Client: The target is a DUF3887 domain-containing protein from Chryseobacterium.

Target sequence: MKKYILIFLPLFLINCSPKEHDKKEAEKITQKFYTLLKENNREEIFKLCGDELFKMASKEQVNQMFDASFSQFGNIKNDSLIYEQTSIIKGIHSINEYILIYNVKRDIKNTQEKFTLHKEDDSIKVVGYYISP

Starting nanobody: QGQLVESGGGLVQPGGSLRLSCADAGDTSSTYVMAWYRQAPGKERELVARIFPNGSTDYADFVKGRFTISRDNAKSTLYLQMNSLKPEDTAMYYCASGWMLGLSPEGPDYWGQGTRVTVSA

Modelled complex:
């Protein structure tokens, strides 16, 4: 008689829905955005940005806007996510929209900062960035 | 950031036109998003139009086709050309600016005192 030992390992899987995976991806993208801002790595920031953003400003203008934000508010010291929202924008092609709001400590003036991200196809991109002193 | 001073409001008949001006936008006009907002009595302040640093524009659905936002960077002046005015356009109109890159649901941080537009027979 053969004895078969069935080992039941408790498989603890954190199963995220596609939308919860996308929310965590949006958070990673905005954290990477802040890391790259602190490193002054504008070329890599542009890779995080979607085409919709560049319909409103050239890369040169985006650099000028970052320079202005540094001059007015100072370097980023710390960021804290305080609000996160997901919505769907209806149209010919529906777009998932992610809104993330941070409290940000800066050298000159602390700010509240908001990201707008869109998912088109399989890519989540920054399409908006707003700073309130 | 400059001081925002609106002008050009007034009383006009339905179907008439007005041109609003926002003076002294300073150096922020080429780097900041500039906008017109309005507030009718008993209503919340709402976006009318905005213009981005590259000159692209965005309009509220209720005014698209009748109003035109424009900017003269040499004069540091923002404009709102308002045509085919209706009584429902009666409101206080505000010039505003803020640091915005791309799409942002937030409004601007710097506001003028406003100029009154009244559209009535």
């Amino acid at each position: 008689m053969k004895k078969y030992i069935l080992i039941f390992l408790p498989l603890f899987l954190i199963n995220c829905s596609p939308k919860e995976h996308d929310k965590k991806e949006a958070e990673k993208i905005t954290q990477k955005f802040y890391t790259l801002l602190k490193e002054n790595n504008r070329e890599e920031i542009f890779k995080l940005c979607g085409d919709e953003l560049f319909k409103m400003a050239s890369k040169e203008q985006v650099n000028q806007m970052f320079d202005a934000s540094f001059s007015q508010f100072g370097n980023i010291k710390n960021d804290s996510l305080i609000y996160e929202q997901t919505s769907i924008i209806k149209g010919i092609h529906s777009i998932n929209e992610y809104i993330l709001i941070y409290n940000v400590k800066r050298d000159i003036k602390n700010t509240q900062e908001k990201f707008t991200l869109h998912k088109e196809d399989d890519s989540i991109k920054v399409v908006g960035y707003y700073i309130s002193p | 950031q400059g001081q925002l001073v609106e002008s050009g409001g007034g009383l006009v008949q339905p179907g008439g036109s007005l041109r609003l001006s926002c003076a002294d936008a300073g150096d922020t006009s080429s780097t900041y998003v500039m906008a017109w907002y309005r507030q009718a009595p008993g209503k919340e302040r709402e976006l009318v139009a905005r213009i981005f640093p590259n000159g692209s524009t965005d309009y509220a659905d209720f005014v698209k086709g009748r109003f035109t936002i424009s900017r003269d960077n040499a004069k540091s002046t923002l404009y709102l050309q308002m045509n085919s005015l209706k009584p429902e356009d009666t409101a206080m109109y505000y010039c505003a600016s803020g640091w915005m890159l791309g799409l942002s649901p937030e409004g601007p941080d710097y506001w003028g005192q406003g100029t009154r537009v009244t559209v009535s027979a």

Consultant: Every structure and binding outcome here is a computed prediction, and nothing has been measured.

Client: The nanobody's Leu101 sits against target Leu53, Val62, Met65, Phe66 and Tyr129, and pairs backbones with Tyr129. What's the likely effect of L101Y?

Consultant: Likely a loss in binding. The variant has no reliable pose; tyrosine may be too bulky or polar for this hydrophobic pocket.

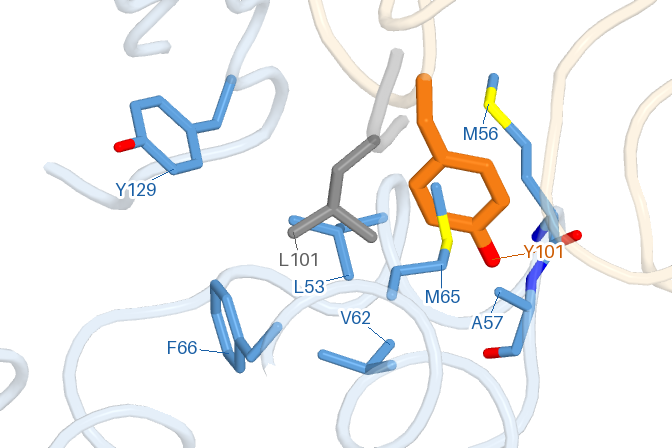
L101Y laid onto the earlier pose, with the old side chain gray, the new one orange and target residues, including Leu53 and Phe66, blue. These views use one predicted model apiece and draw its polar contacts as dashes; the text counts only contacts that most of the models share.

Client: L101T replaces the same pocket leucine. Does this variant outperform the starting design at binding?

Consultant: No, it is predicted to underperform, and its placement is uncertain. Threonine is probably too short and polar to fill the pocket.

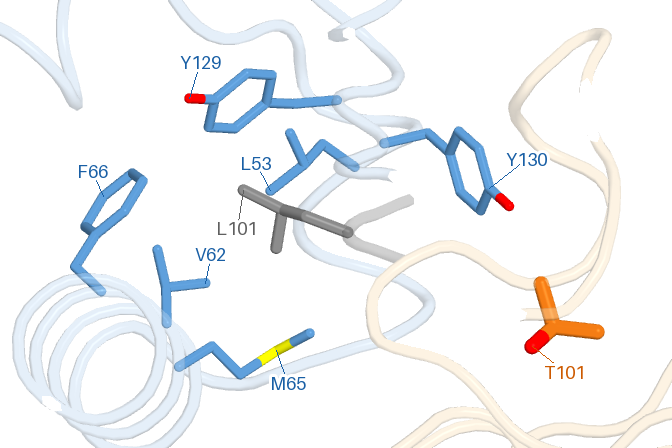
L101T laid onto the earlier pose, beside target Val62, Met65 and Phe66.

Client: Binder Gly102 just grazes target Leu53, Met56, Val127 and Gly128. Is binding better after G102Y, or not?

Consultant: It's predicted to be worse, with no dependable pose. There may be no room for a ring there. The start remains the working design.

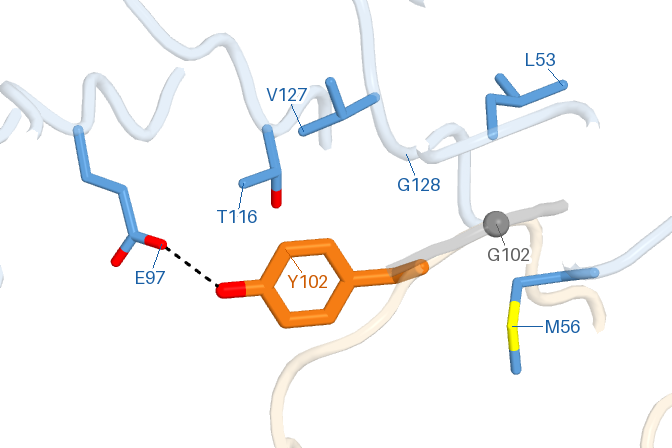
G102Y near target Leu53, Met56, Val127 and Gly128.

Client: Binder Thr31 touches target Met65, Leu103 packs and pairs backbones with target Val127, and Tyr110 brushes target Gln72 and Pro133. Should T31A/L103G/Y110E be considered a downgrade?

Consultant: No, a predicted upgrade, and it becomes the working design. Ala31 keeps the Met65 contact, Gly103 only skims Val127, and Glu110 makes no lasting contact. Binder Pro105 also leaves target Lys114. These contacts don't explain the gain, and no single substitution can take the credit.

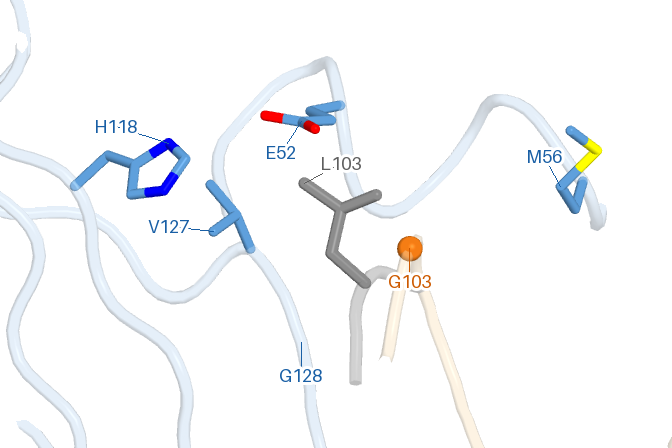
L103G near target Met56, Val127 and Gly128.

Client: Binder Pro53 touches target Met65, and its backbone hydrogen-bonds to target Gln61. Binder Trp99 lies against target Met65, Phe66, Ser69, Tyr129, Tyr130 and Ile131, hydrogen-bonding to the Met65 and Ile131 backbones. With Gly103 skimming target Val127, what's the likely effect of P53Y/W99L/G103S?

Consultant: Likely a large loss in binding. No trustworthy pose emerges. Losing the broad tryptophan ring is a plausible cause, but this variant cannot separate the three substitutions.

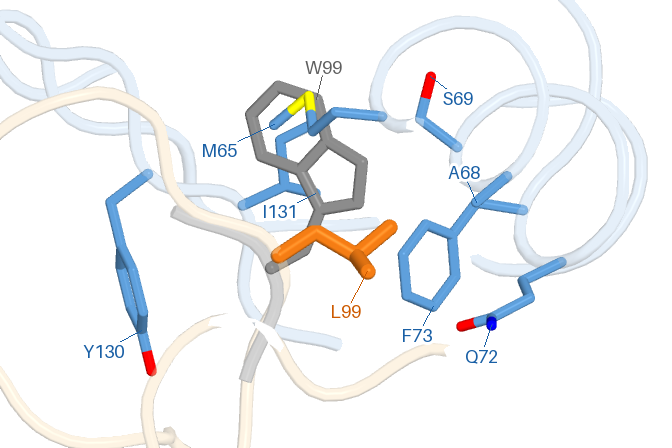
W99L near target Met65, Ser69 and Ile131.

Client: Binder Asp109 hydrogen-bonds to target Tyr130 and Ser132 and rests against Ser132 and Pro133. Does D109I outperform the working design?

Consultant: No, they are predicted to perform alike, so aspartate stays. Ile109 packs against all three residues, which may offset the lost hydrogen bonds.

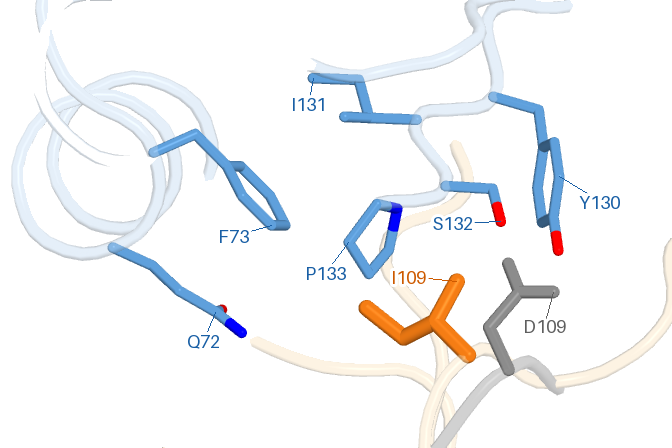
D109I beside target Tyr130, Ser132 and Pro133.

Client: Binder Tyr32 touches and hydrogen-bonds to target Gln72, Phe52 leans on target Met56, and Leu101 fills its pocket. Is binding better after Y32F/F52I/L101I, or not?

Consultant: Not better; it's predicted to be worse, and the pose shifts. Ile101 keeps leucine's contacts, but Phe32 moves to target Gln64, Met65 and Ala68, and Ile52 only brushes target Gln61 and Gln64. Binder Leu47 and Arg50 take over at target Met56, while binder Ala31 and Pro53 lose their contacts. The missing hydroxyl at 32 or ring at 52 may contribute, though neither is isolated.

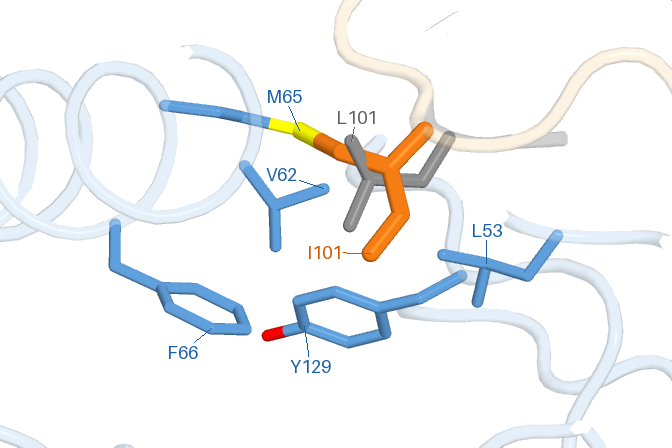
L101I among target Leu53, Val62, Met65, Phe66 and Tyr129.

Client: W99I alone replaces the tryptophan spanning the target's Met65 helix and Ile131 strand. Should it be considered a downgrade?

Consultant: Yes, a large predicted downgrade, with no settled pose. Isoleucine probably cannot bridge that distance, and its side chain cannot donate a hydrogen bond.

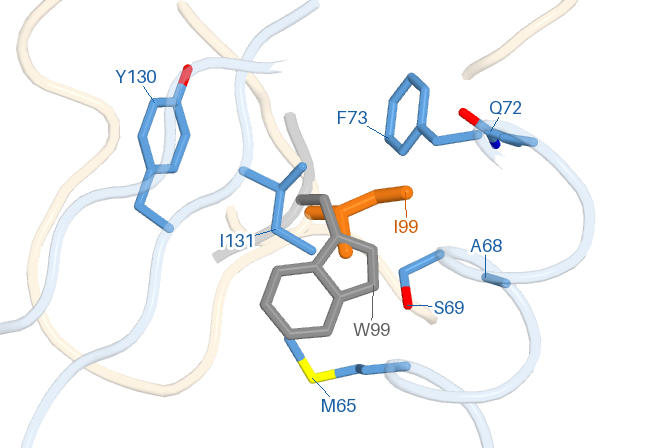
W99I near target Met65, Ser69 and Ile131.

Client: Binder Pro53 contacts target Gln61 and Met65. What's the likely effect of P53Y by itself?

Consultant: Likely a large loss. The pose shifts, and Tyr53 finds no stable partner. Binder Tyr32 trades its hydrogen bond to target Gln72 for contacts with Gln61 and Met65, Phe52 moves from target Met56 to Gln61, and Ala31 leaves target Met65. Proline's rigidity may hold CDR2 in shape.

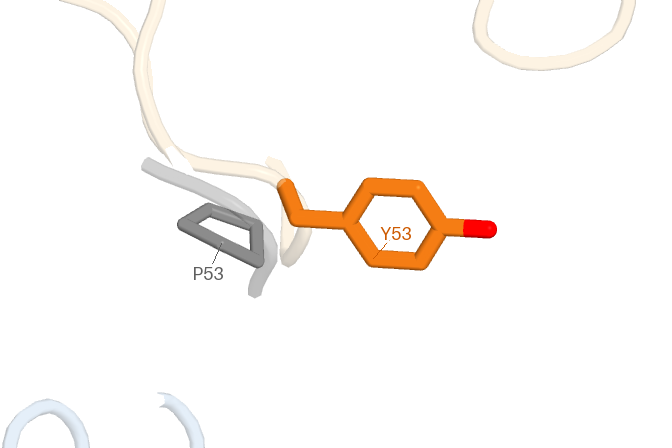
P53Y with the old binder laid onto the new pose, and no target residue close enough to draw.

Client: W99S puts serine in place of the tryptophan bridging target helix and strand. Does it outperform the working design?

Consultant: No, it is expected to underperform badly, and it cannot be placed with confidence. Serine can hydrogen-bond, but presumably replaces almost none of the ring's packing.

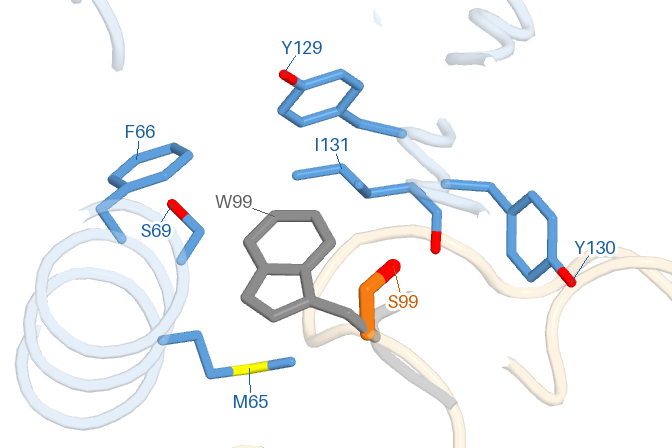
W99S laid onto the earlier pose, near target Met65, Phe66 and Ile131.

Client: Binder Gly107 hydrogen-bonds through its backbone to target Tyr130. Is binding better after G107E, or not?

Consultant: Better, yes, by prediction, and this becomes the working design. Glu107 keeps that bond and adds no contact, so the contacts leave the gain unexplained. Replacing glycine might steady the loop.

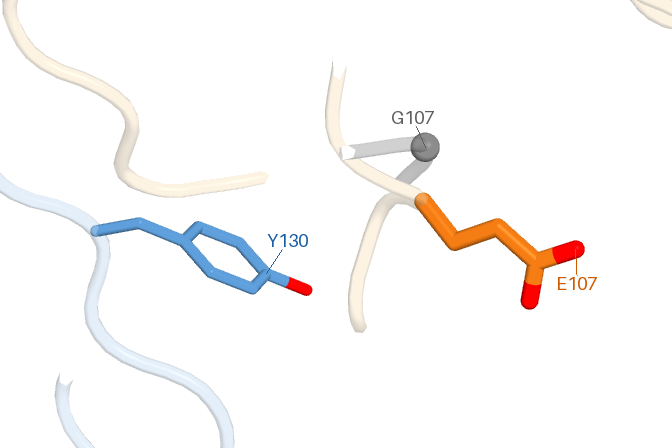
G107E beside target Tyr130.

Client: Binder Asn54 hydrogen-bonds to the backbone of target Lys55, and packs and pairs backbones with target Met56. Should N54D be considered a downgrade?

Consultant: Yes, a severe one in the predictions. Asp54 loses those contacts and merely grazes target Gln64, although binder Trp99 gains contact with target Tyr130. Asparagine's amide can donate a hydrogen bond to a backbone carbonyl, whereas charged aspartate cannot, which probably explains the loss.

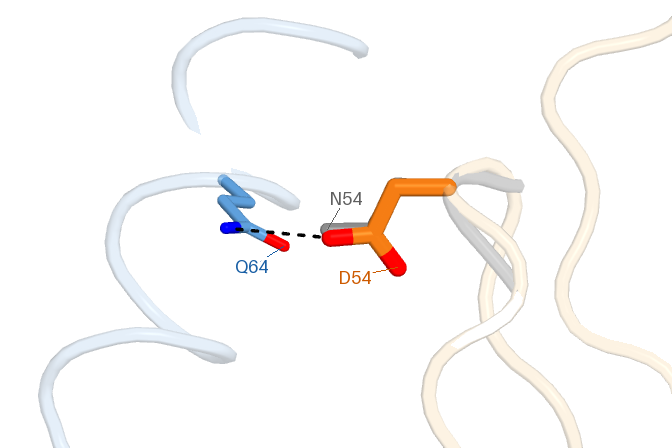
N54D with the old binder laid onto the new pose, near target Gln64.

Client: Binder Leu101 still nests among target Leu53, Val62, Met65, Phe66 and Tyr129. What's the likely effect of L101F?

Consultant: Likely a large loss, with no reliable pose. Phenylalanine is hydrophobic too, so together with the tyrosine and threonine results, this suggests the pocket selects for size and shape.

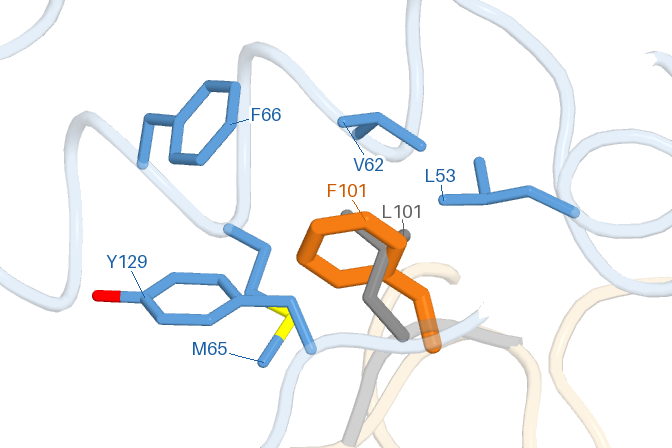
L101F among target Leu53, Val62, Met65, Phe66 and Tyr129.

Client: W99L/G103S replaces the bridging tryptophan and the glycine skimming target Val127. Does it outperform the working design?

Consultant: No, it is predicted to underperform. Leu99 keeps the backbone pairing with target Ile131 and touches Met65, Ala68 and Ser69, but loses the Met65 hydrogen bond and the packing against Phe66, Tyr129 and Ile131. Ser103 hardly reaches target Glu52. Leucine seems to cover only the helix side, though the serine may also matter.

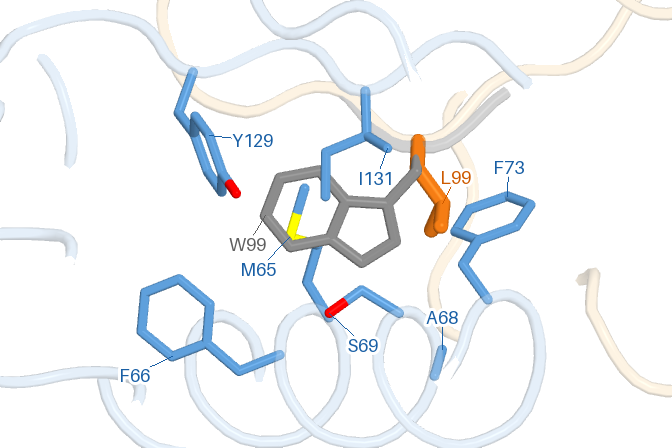
W99L near target Met65, Ala68, Ser69 and Ile131.

Client: Binder Ser29 has no lasting target contact, and Ser104 only brushes target Thr116. Is binding better after S29F/S104T, or not?

Consultant: Better, yes, as modelled, and both join the working design. Neither new residue holds a steady contact. Elsewhere, binder Thr28 meets target Ala68 and Gly103 pairs backbones with target Val127, while binder Tyr32 and Pro53 lose some packing. The benefit may come indirectly through loop shape, from either substitution or both.

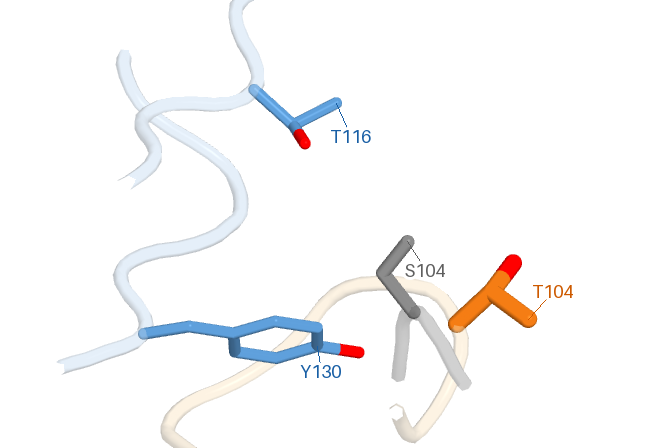
S104T near target Thr116 and Tyr130.

Client: Binder Glu110 has no steady partner on the target. Should E110Y, which restores the starting residue, be considered a downgrade?

Consultant: No, a predicted upgrade, and it is carried forward. Tyr110 rests on target Pro133, and the backbone of binder Gln1 gains a hydrogen bond to target Gln72. Aromatic rings pack well against proline, which may explain the gain.

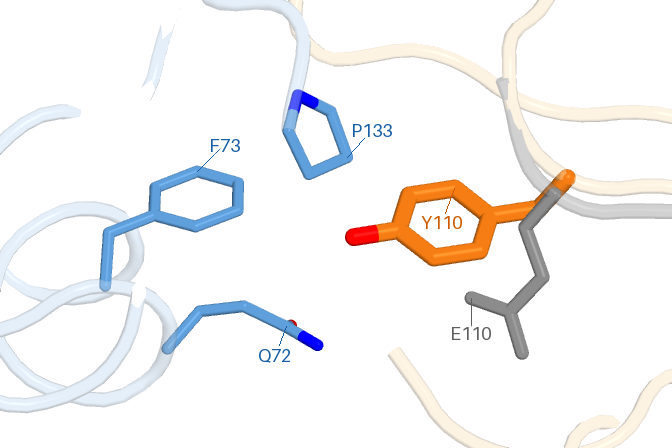
E110Y near target Gln72, Phe73 and Pro133.

Client: With that tyrosine resting on target Pro133, what's the likely effect of Y110L?

Consultant: Likely a loss in binding, so tyrosine stays. Leu110 keeps no stable contact, and binder Tyr32 loses its hydrogen bond to target Gln72. Hydrophobicity alone seems insufficient without the ring's reach and flat face.

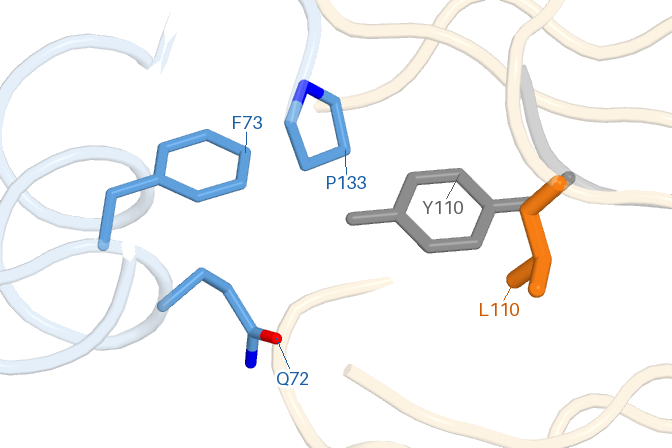
Y110L near target Gln72, Phe73 and Pro133.

Client: Which design ranks best overall?

Consultant: The one carrying S29F/T31A/L103G/S104T/G107E. It is predicted to bind far better than the start, with a confidently modelled interface.

Its sequence: QGQLVESGGGLVQPGGSLRLSCADAGDTFSAYVMAWYRQAPGKERELVARIFPNGSTDYADFVKGRFTISRDNAKSTLYLQMNSLKPEDTAMYYCASGWMLGGTPEEPDYWGQGTRVTVSA

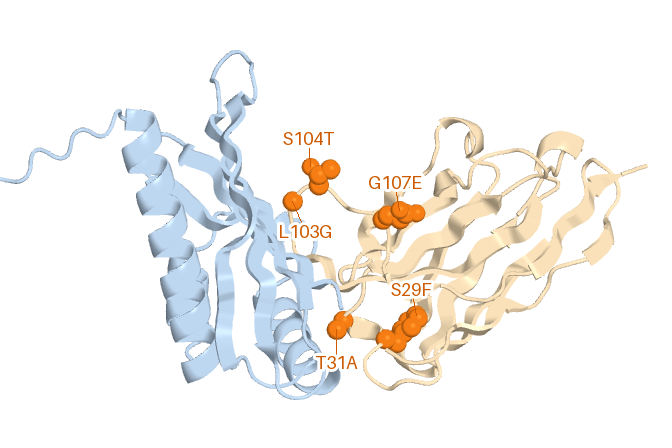
The whole final complex, with the target pale blue, the binder pale orange and side chains that differ from the start as orange spheres.

Client: What does this target want from a binder?

Consultant: The predictions favor a CDR3 that fills the hydrophobic surface between the target's helices and strand. That means tryptophan at 99, reaching from target Met65 to Ile131, and leucine at 101, in the pocket lined by target Leu53, Val62 and Phe66. The loop's backbone pairs with target Val127, Tyr129 and Ile131, and binder Glu106 forms a salt bridge with target Lys114.

Around that core, they favor glycine at binder position 102, proline at 53, asparagine's neutral amide at 54 and tyrosine at 110. Binder Tyr32 and Phe52 contact target Gln72 and Met56, though their separate importance is unresolved, and binder position 109 accepts aspartate or isoleucine. The predictions argue against smaller side chains at 99, aromatic or small polar ones at 101, tyrosine's bulk at 53 or 102, a negative charge at 54, and glutamate or leucine at 110.